# Editing a nanobody against a TfoX domain protein

A glutamate sits in a loop just past the end of a helix, offering its negative charge to a binder. It belongs to our target, a TfoX C-terminal domain-containing protein from Pseudomonadota.

Target sequence, possibly a single domain of the protein: MRNIGKVSRLWLREIEVYNLNDLKACGAIAAYHMIKSIHPNATLNLLWALEGAILDIDWREIPESRKHELSKQLIP

Starting nanobody: QVQLVESGGGLVQAGGTLKLSCAASGSISSLARMAWYRQAPGKQRELVASIFRNGGTSYADSVKGRFTISKDNAENTLYLRMNSLKPEDTAVYYCKAMDLSGGTLLSYWGQGTQVTVSS

Structure prediction before any mutation:
């Protein structure tokens, strides 16, 4: 799973997202919110990593317009 | 806080179809995730299928193409349609809900419904 390191893989398992198909079904926003509720130290870098994994691109290549769109979906 | 009650299990011949229901005590539209798990005698409980708040679905490889998860937000009910049933599908099937609306991820389980597939 691109962009996802060991820690993030463990966090995904805690929310019972085990593979890329699960992550695509869940969506990056929902996965981020569930992980953040367990691990308050998770940052927006996690959100970018999850979205990049879904799109199969390096998280640094995510368009800024897409990052703004995702940020508007975040729960304050 | 969310109570889940499964129904629709029973005895069925191999190749047959069953539709499981999971009635929730409250609204399911805001739940982060609902899922079906199953546990066969002597085995660990395993994830069968998930449906997320956005409507996205995922399936275990062993049931892909045969089982369909769905939900009805108006009826507060989760479903599992099981086609082409095999003896190895024999298990207690459990409904699970994950709720994040209070800011902490909480999980709720139903009591289960028995599915038995005879050869």
């Amino acid at each position: 799973m691109r962009n996802i390191g060991k820690v993030s893989r463990l966090w995904l398992r805690e929310i019972e997202v085990y593979n890329l198909n699960d992550l695509k079904a869940c969506g990056a926003i929902a996965a981020y919110h569930m992980i953040k509720s367990i691990h308050p130290n998770a940052t927006l870098n996690l959100l970018w990593a999850l979205e990049g994994a879904i799109l199969d691109i390096d998280w640094r290549e995510i368009p800024e317009s897409r990052k703004h769109e995702l940020s508007k979906q975040l729960i304050p | 806080q969310v109570q889940l009650v499964e129904s629709g299990g029973g005895l069925v011949q191999a190749g047959g179809t069953l539709k499981l229901s999971c009635a929730a005590s409250g609204s399911i539209s805001s739940l982060a995730r609902m899922a079906w798990y199953r546990q066969a005698p002597g085995k660990q409980r395993e994830l069968v299928a998930s449906i997320f708040r956005n409507g996205g679905t995922s399936y275990a490889d062993s049931v892909k193409g045969r089982f369909t998860i769905s939900k009805d937000n108006a009826e507060n009910t989760l479903y599992l349609r099981m086609n082409s049933l095999k003896p190895e599908d024999t298990a207690v099937y459990y409904c699970k809900a994950m709720d994040l609306s209070g800011g902490t991820l909480l999980s709720y389980w139903g009591q289960g419904t028995q599915v038995t597939v005879s050869s």

Every structure and outcome here comes from computation rather than measurement. Residues are numbered sequentially along each chain, not by an antibody scheme.

In the starting model, the nanobody's Arg33, Tyr37 and Lys96 meet that glutamate, target Glu16, while its CDR2 and CDR3 loops reach nearby helices. Each design makes one edit to the parent, the best nanobody so far.

## Design 1: Phe52 to Trp

Phe52, in CDR2, rests against target Ala25 and Cys26. Is the Trp variant an improvement over the parent?

Prediction: Yes, an improvement, and Trp52 is carried forward. It keeps both contacts and adds target Val17 and Met34, so the larger ring probably buries more nonpolar surface.

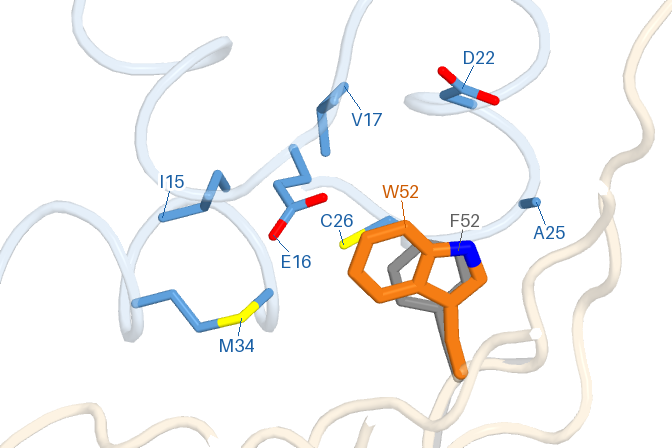
Phe52 to Trp near target Val17, Ala25, Cys26 and Met34, with the old side chain gray, the new one orange and target residues blue. In every panel, a dashed line is a polar contact in that particular model; only those that persist from model to model count as bonds in the text.

## Design 2: Ser58 to Gly

Ser58, in CDR2, lies against target Asp22 and hydrogen-bonds to it. Would you rate Gly as positive, negative or null for affinity?

Prediction: Strongly negative, most likely. Gly58 has no lasting contact with the target, suggesting that the bond between hydroxyl and carboxylate matters.

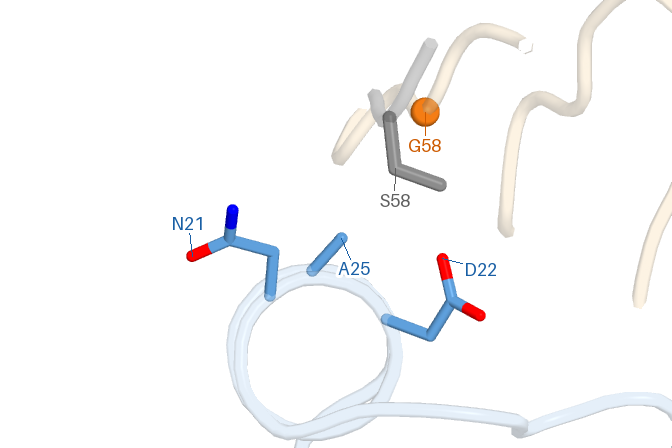
Ser58 to Gly, with target Asn21, Asp22 and Ala25.

## Design 3: Trp52 to Gln

The parent's Trp52 spans target Val17, Ala25, Cys26 and Met34. How is binding affected by Gln?

Prediction: Very negatively. The complex cannot be modelled reliably. A flexible, polar amide is probably a poor substitute for a broad ring on this nonpolar patch.

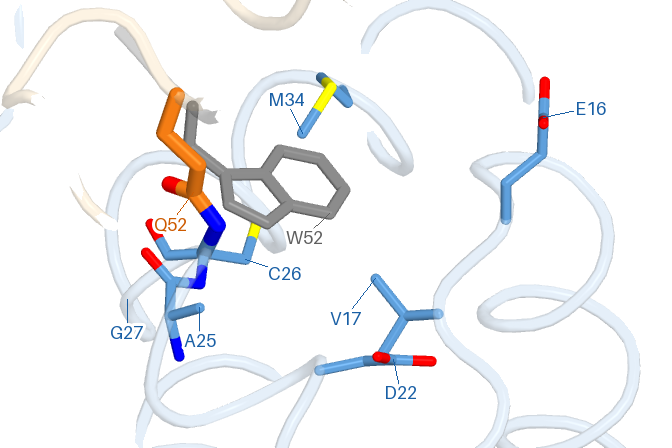
Trp52 to Gln, with target Val17, Ala25, Cys26 and Met34.

## Design 4: Met98 to Arg

Met98, in CDR3, only grazes target Ile15, Glu16 and Met34. Does the Arg variant improve on the parent?

Prediction: Yes, it does, and Arg98 joins Trp52 in the parent. It lies along target Glu16, forms a salt bridge with it and hydrogen-bonds to the backbone of target Glu14. Its long reach and charged tip appear to suit this acidic spot.

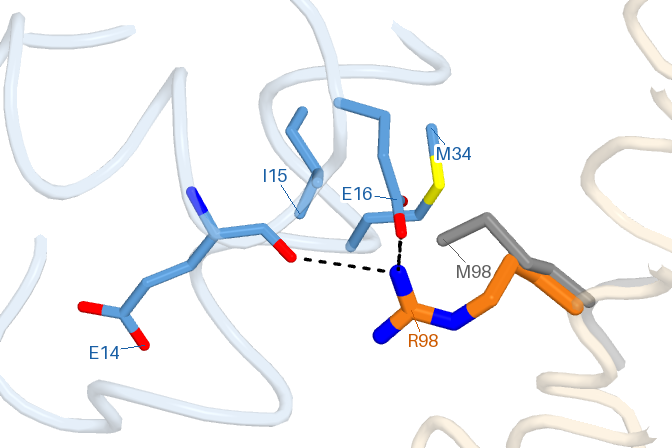
Met98 to Arg, with target Glu14, Ile15, Glu16 and Met34.

## Design 5: Gly56 to Leu

Gly56, in CDR2, brushes target Ala25. Is Leu positive, negative or null for affinity?

Prediction: Most likely negative, by a wide margin. No dependable binding arrangement emerges. The loop may lack room for a side chain, or need a backbone shape that glycine adopts easily.

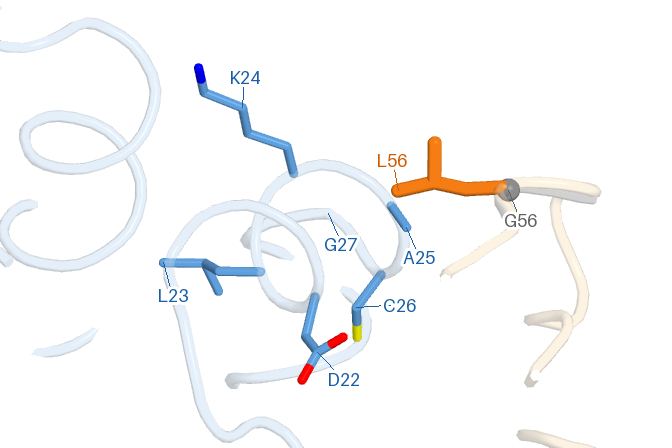
Gly56 to Leu, overlaid on the parent's pose near target Lys24, Ala25 and Cys26.

## Design 6: Asn54 to Phe

Asn54, in CDR2, hydrogen-bonds to the target backbone at Ala25 and Cys26. How does Phe affect binding?

Prediction: Negatively. Phe54 finds no stable contact, presumably because its ring cannot replace the amide's hydrogen bonds.

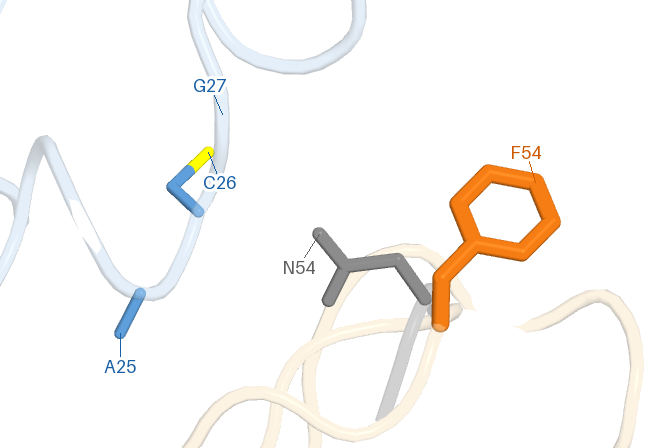
Asn54 to Phe, with target Ala25, Cys26 and Gly27.

## Design 7: Leu100 to Arg

Leu100, in CDR3, sits against target His33 and Met34. Is the Arg variant an improvement over the parent?

Prediction: No, it's a large step backward. The nanobody's placement becomes uncertain. A long, charged side chain may fit poorly where leucine covers the target helix.

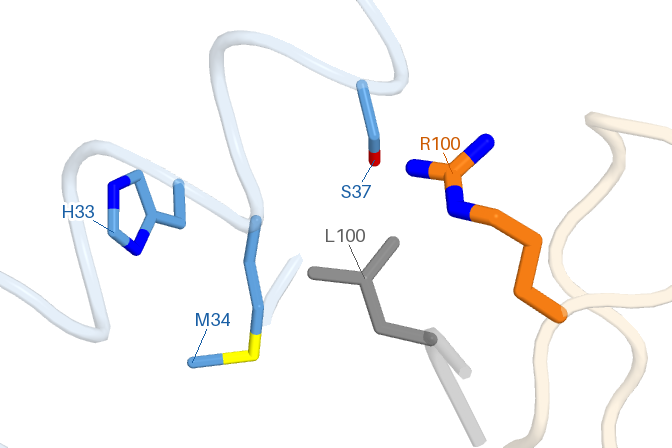
Leu100 to Arg, overlaid on the parent's pose near target His33, Met34 and Ser37.

## Design 8: Gly103 to Tyr

Gly103, in CDR3, makes glancing contact with target Ser37. Would you rate Tyr as positive, negative or null for affinity?

Prediction: Negative, most likely. Tyr103 still only skims that serine, while nanobody Arg98 loses its packing against target Glu16, as does nanobody Leu100 against target Met34. Replacing glycine may shift the loop.

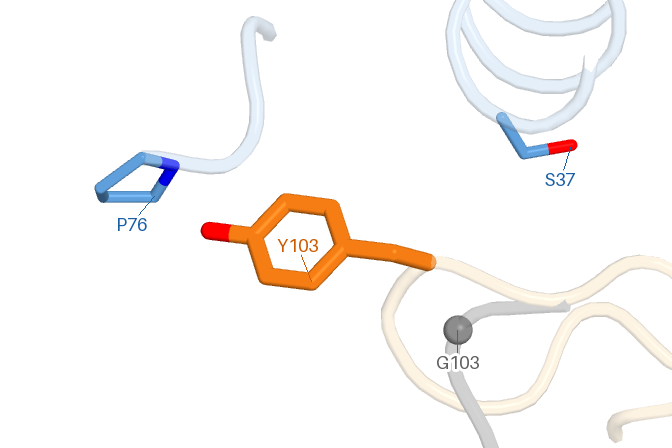
Gly103 to Tyr, with target Ser37 and Pro76.

## Design 9: Leu100 to Thr

The parent's Leu100 covers target His33 and Met34. How is binding affected by Thr?

Prediction: Very negatively. Thr100 retains only target Met34, and nanobody Leu105 loses its own contact with that residue. The position seems to need both leucine's reach and its nonpolar character.

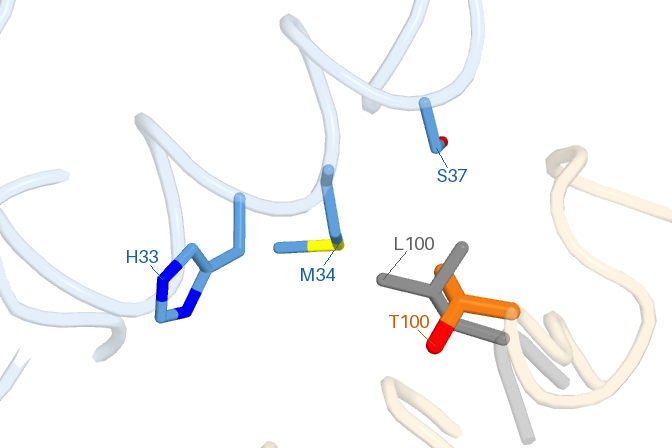
Leu100 to Thr, with target His33, Met34 and Ser37.

## Design 10: Ser58 to Lys

The parent's Ser58 hydrogen-bonds to the acidic target Asp22. Does the Lys variant bind better?

Prediction: No, it's a major step backward. Lys58 touches that aspartate and forms a salt bridge with it, but nanobody Arg98 loses its packing against target Glu16. Despite the matching charge, the longer side chain may nudge the interface out of position.

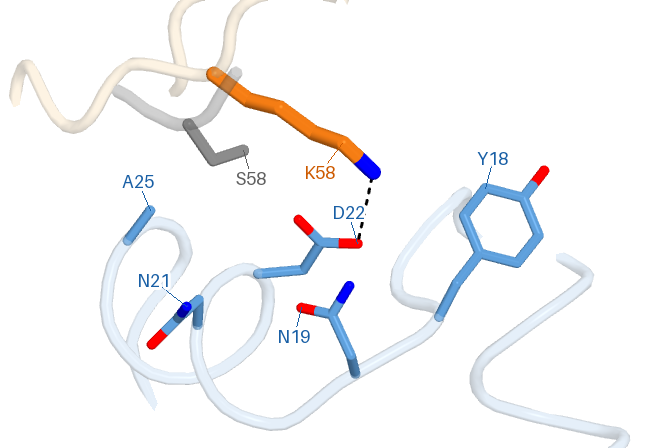
Ser58 to Lys, with target Tyr18, Asn21 and Asp22.

## Design 11: Arg98 to Ile

The parent's Arg98 pairs with target Glu16 and bonds to the target backbone at Glu14. Is Ile positive, negative or null for affinity?

Prediction: Sharply negative, most likely. Ile98 merely brushes target Met34, and nanobody Asn54 loses its hydrogen bond to target Ala25. The likely cause is that a short hydrocarbon can supply neither of arginine's polar interactions.

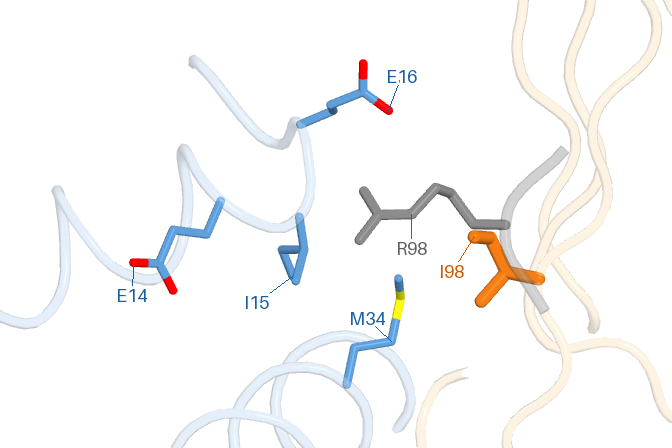
Arg98 to Ile, with target Glu14, Glu16 and Met34.

## Design 12: Gly56 to Met

The parent's Gly56 lightly touches target Ala25. How does Met affect binding?

Prediction: Very negatively. The model gives no trustworthy placement. Since flexible Met and branched Leu both fare badly, the problem is probably added bulk or the loss of glycine's backbone freedom.

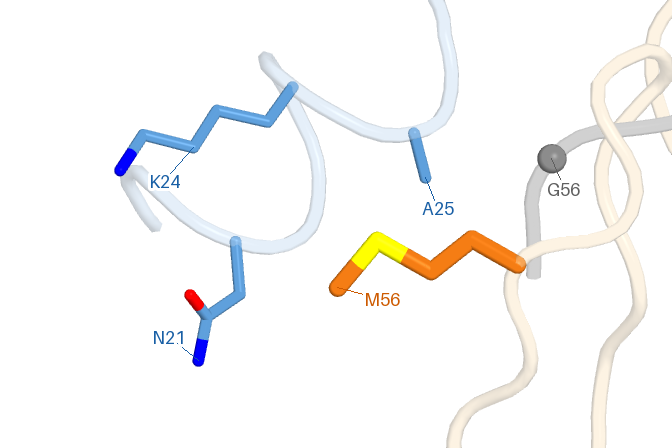
Gly56 to Met, with target Asn21, Lys24 and Ala25.

## Design 13: Leu105 to Arg

Leu105, in CDR3, leans on target Met34. Is the Arg variant an improvement over the parent?

Prediction: No, it's a step backward. Arg105 forms a salt bridge with target Glu14, rests on target Ile38 and hydrogen-bonds to that residue's backbone. Nanobody Trp52 also gains contact with target Asp22, and nanobody Leu100 with target Ile15 and Ile38.

However, the nanobody loses Arg98's salt bridge to target Glu16, Asn54's bond to target Ala25 and Leu100's contact with target His33. Those interactions seem to be worth more than the new ones.

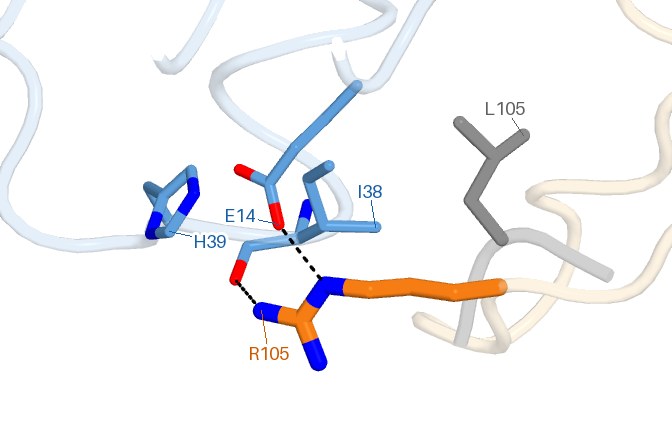
Leu105 to Arg, with the parent overlaid on the new pose near target Glu14, Ile38 and His39.

## Design 14: Gly103 to Asp

The parent's Gly103 just reaches target Ser37. Would you rate Asp as positive, negative or null for affinity?

Prediction: Negative, most likely. Asp103 makes the same faint contact, so the contacts don't explain the result. As with Tyr, losing glycine's flexibility is one possibility.

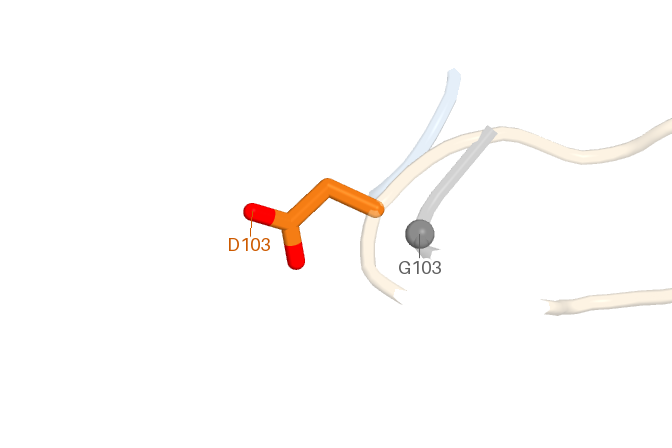
Gly103 to Asp, with no target residue near enough to draw.

## Design 15: Arg98 to His

The parent's Arg98 engages both the side chain of target Glu16 and the backbone of target Glu14. How is binding affected by His?

Prediction: Very negatively. His98 keeps no consistent hold on the target. It is probably too short, and too seldom charged, to stand in for arginine.

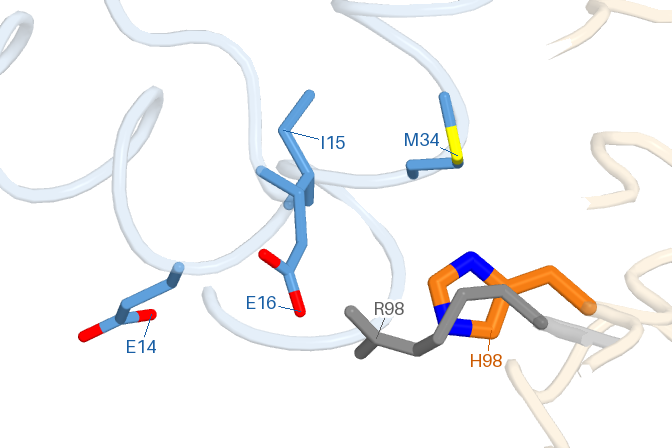
Arg98 to His, with target Glu14, Glu16 and Met34.

## Design 16: Ser58 to Leu

The parent's Ser58 nestles against target Asp22 and shares a hydrogen bond with it. Is the Leu variant an improvement?

Prediction: No, it's a long step backward. No reliable complex emerges. Leucine plausibly crowds the carboxylate while giving it no polar partner.

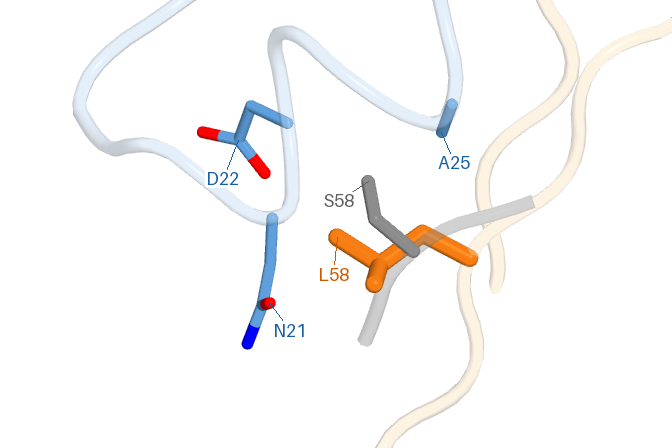
Ser58 to Leu, with target Asn21, Asp22 and Ala25.

## Design 17: Ser58 to Phe

The parent's Ser58 offers its hydroxyl to target Asp22. Is Phe positive, negative or null for affinity?

Prediction: Strongly negative, most likely. The binding geometry is again uncertain. Together with Gly, Lys and Leu, this suggests that the position needs both small size and a hydrogen bond.

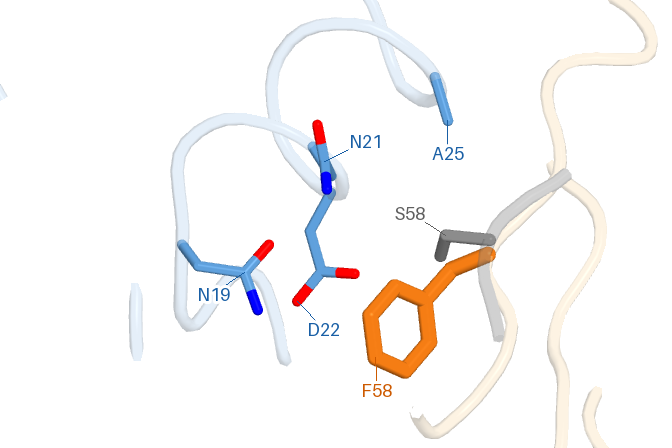
Ser58 to Phe, overlaid on the parent's pose near target Asn21, Asp22 and Ala25.

## The resulting nanobody

Design 4 is the best overall, carrying Phe52 to Trp and Met98 to Arg. It is predicted to bind far better than the starting nanobody, and its interface is modelled with confidence.

Final sequence: QVQLVESGGGLVQAGGTLKLSCAASGSISSLARMAWYRQAPGKQRELVASIWRNGGTSYADSVKGRFTISKDNAENTLYLRMNSLKPEDTAVYYCKARDLSGGTLLSYWGQGTQVTVSS

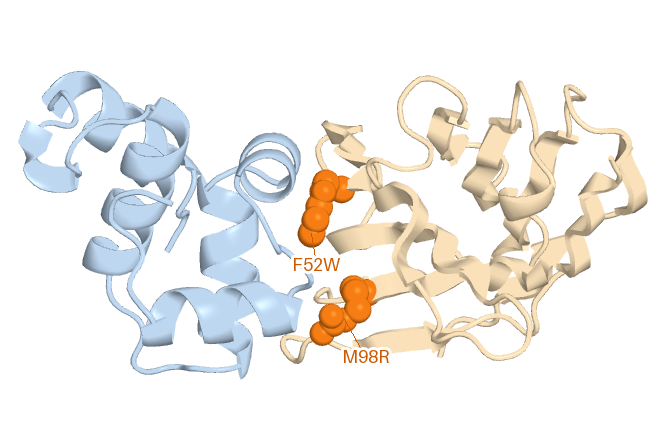
The whole final complex, with the target pale blue, the nanobody pale orange and its Trp52 and Arg98 side chains as orange spheres.

## What this target wants

The predictions favor positive charge around target Glu16, supplied by nanobody Arg33, Lys96 and Arg98. At position 98, arginine also reaches the target backbone and is preferred to Met, Ile and His.

They also favor nonpolar cover for target Met34, provided by nanobody Ala32, Trp52, Leu100 and Leu105. A broad aromatic ring suits position 52, and leucine suits 100 and 105. Elsewhere, framework Leu47 rests on target Tyr18.

In CDR2, compact hydrogen-bonding side chains do best: Asn54 for the target backbone at Ala25 and Cys26, and Ser58 for target Asp22.

The predictions argue against replacing nanobody Gly56 or Gly103, adding bulk at 54 or 58, or putting polar side chains at 52, 100 or 105. Even a new salt bridge is disfavored when it comes at the expense of the contacts around target Glu16.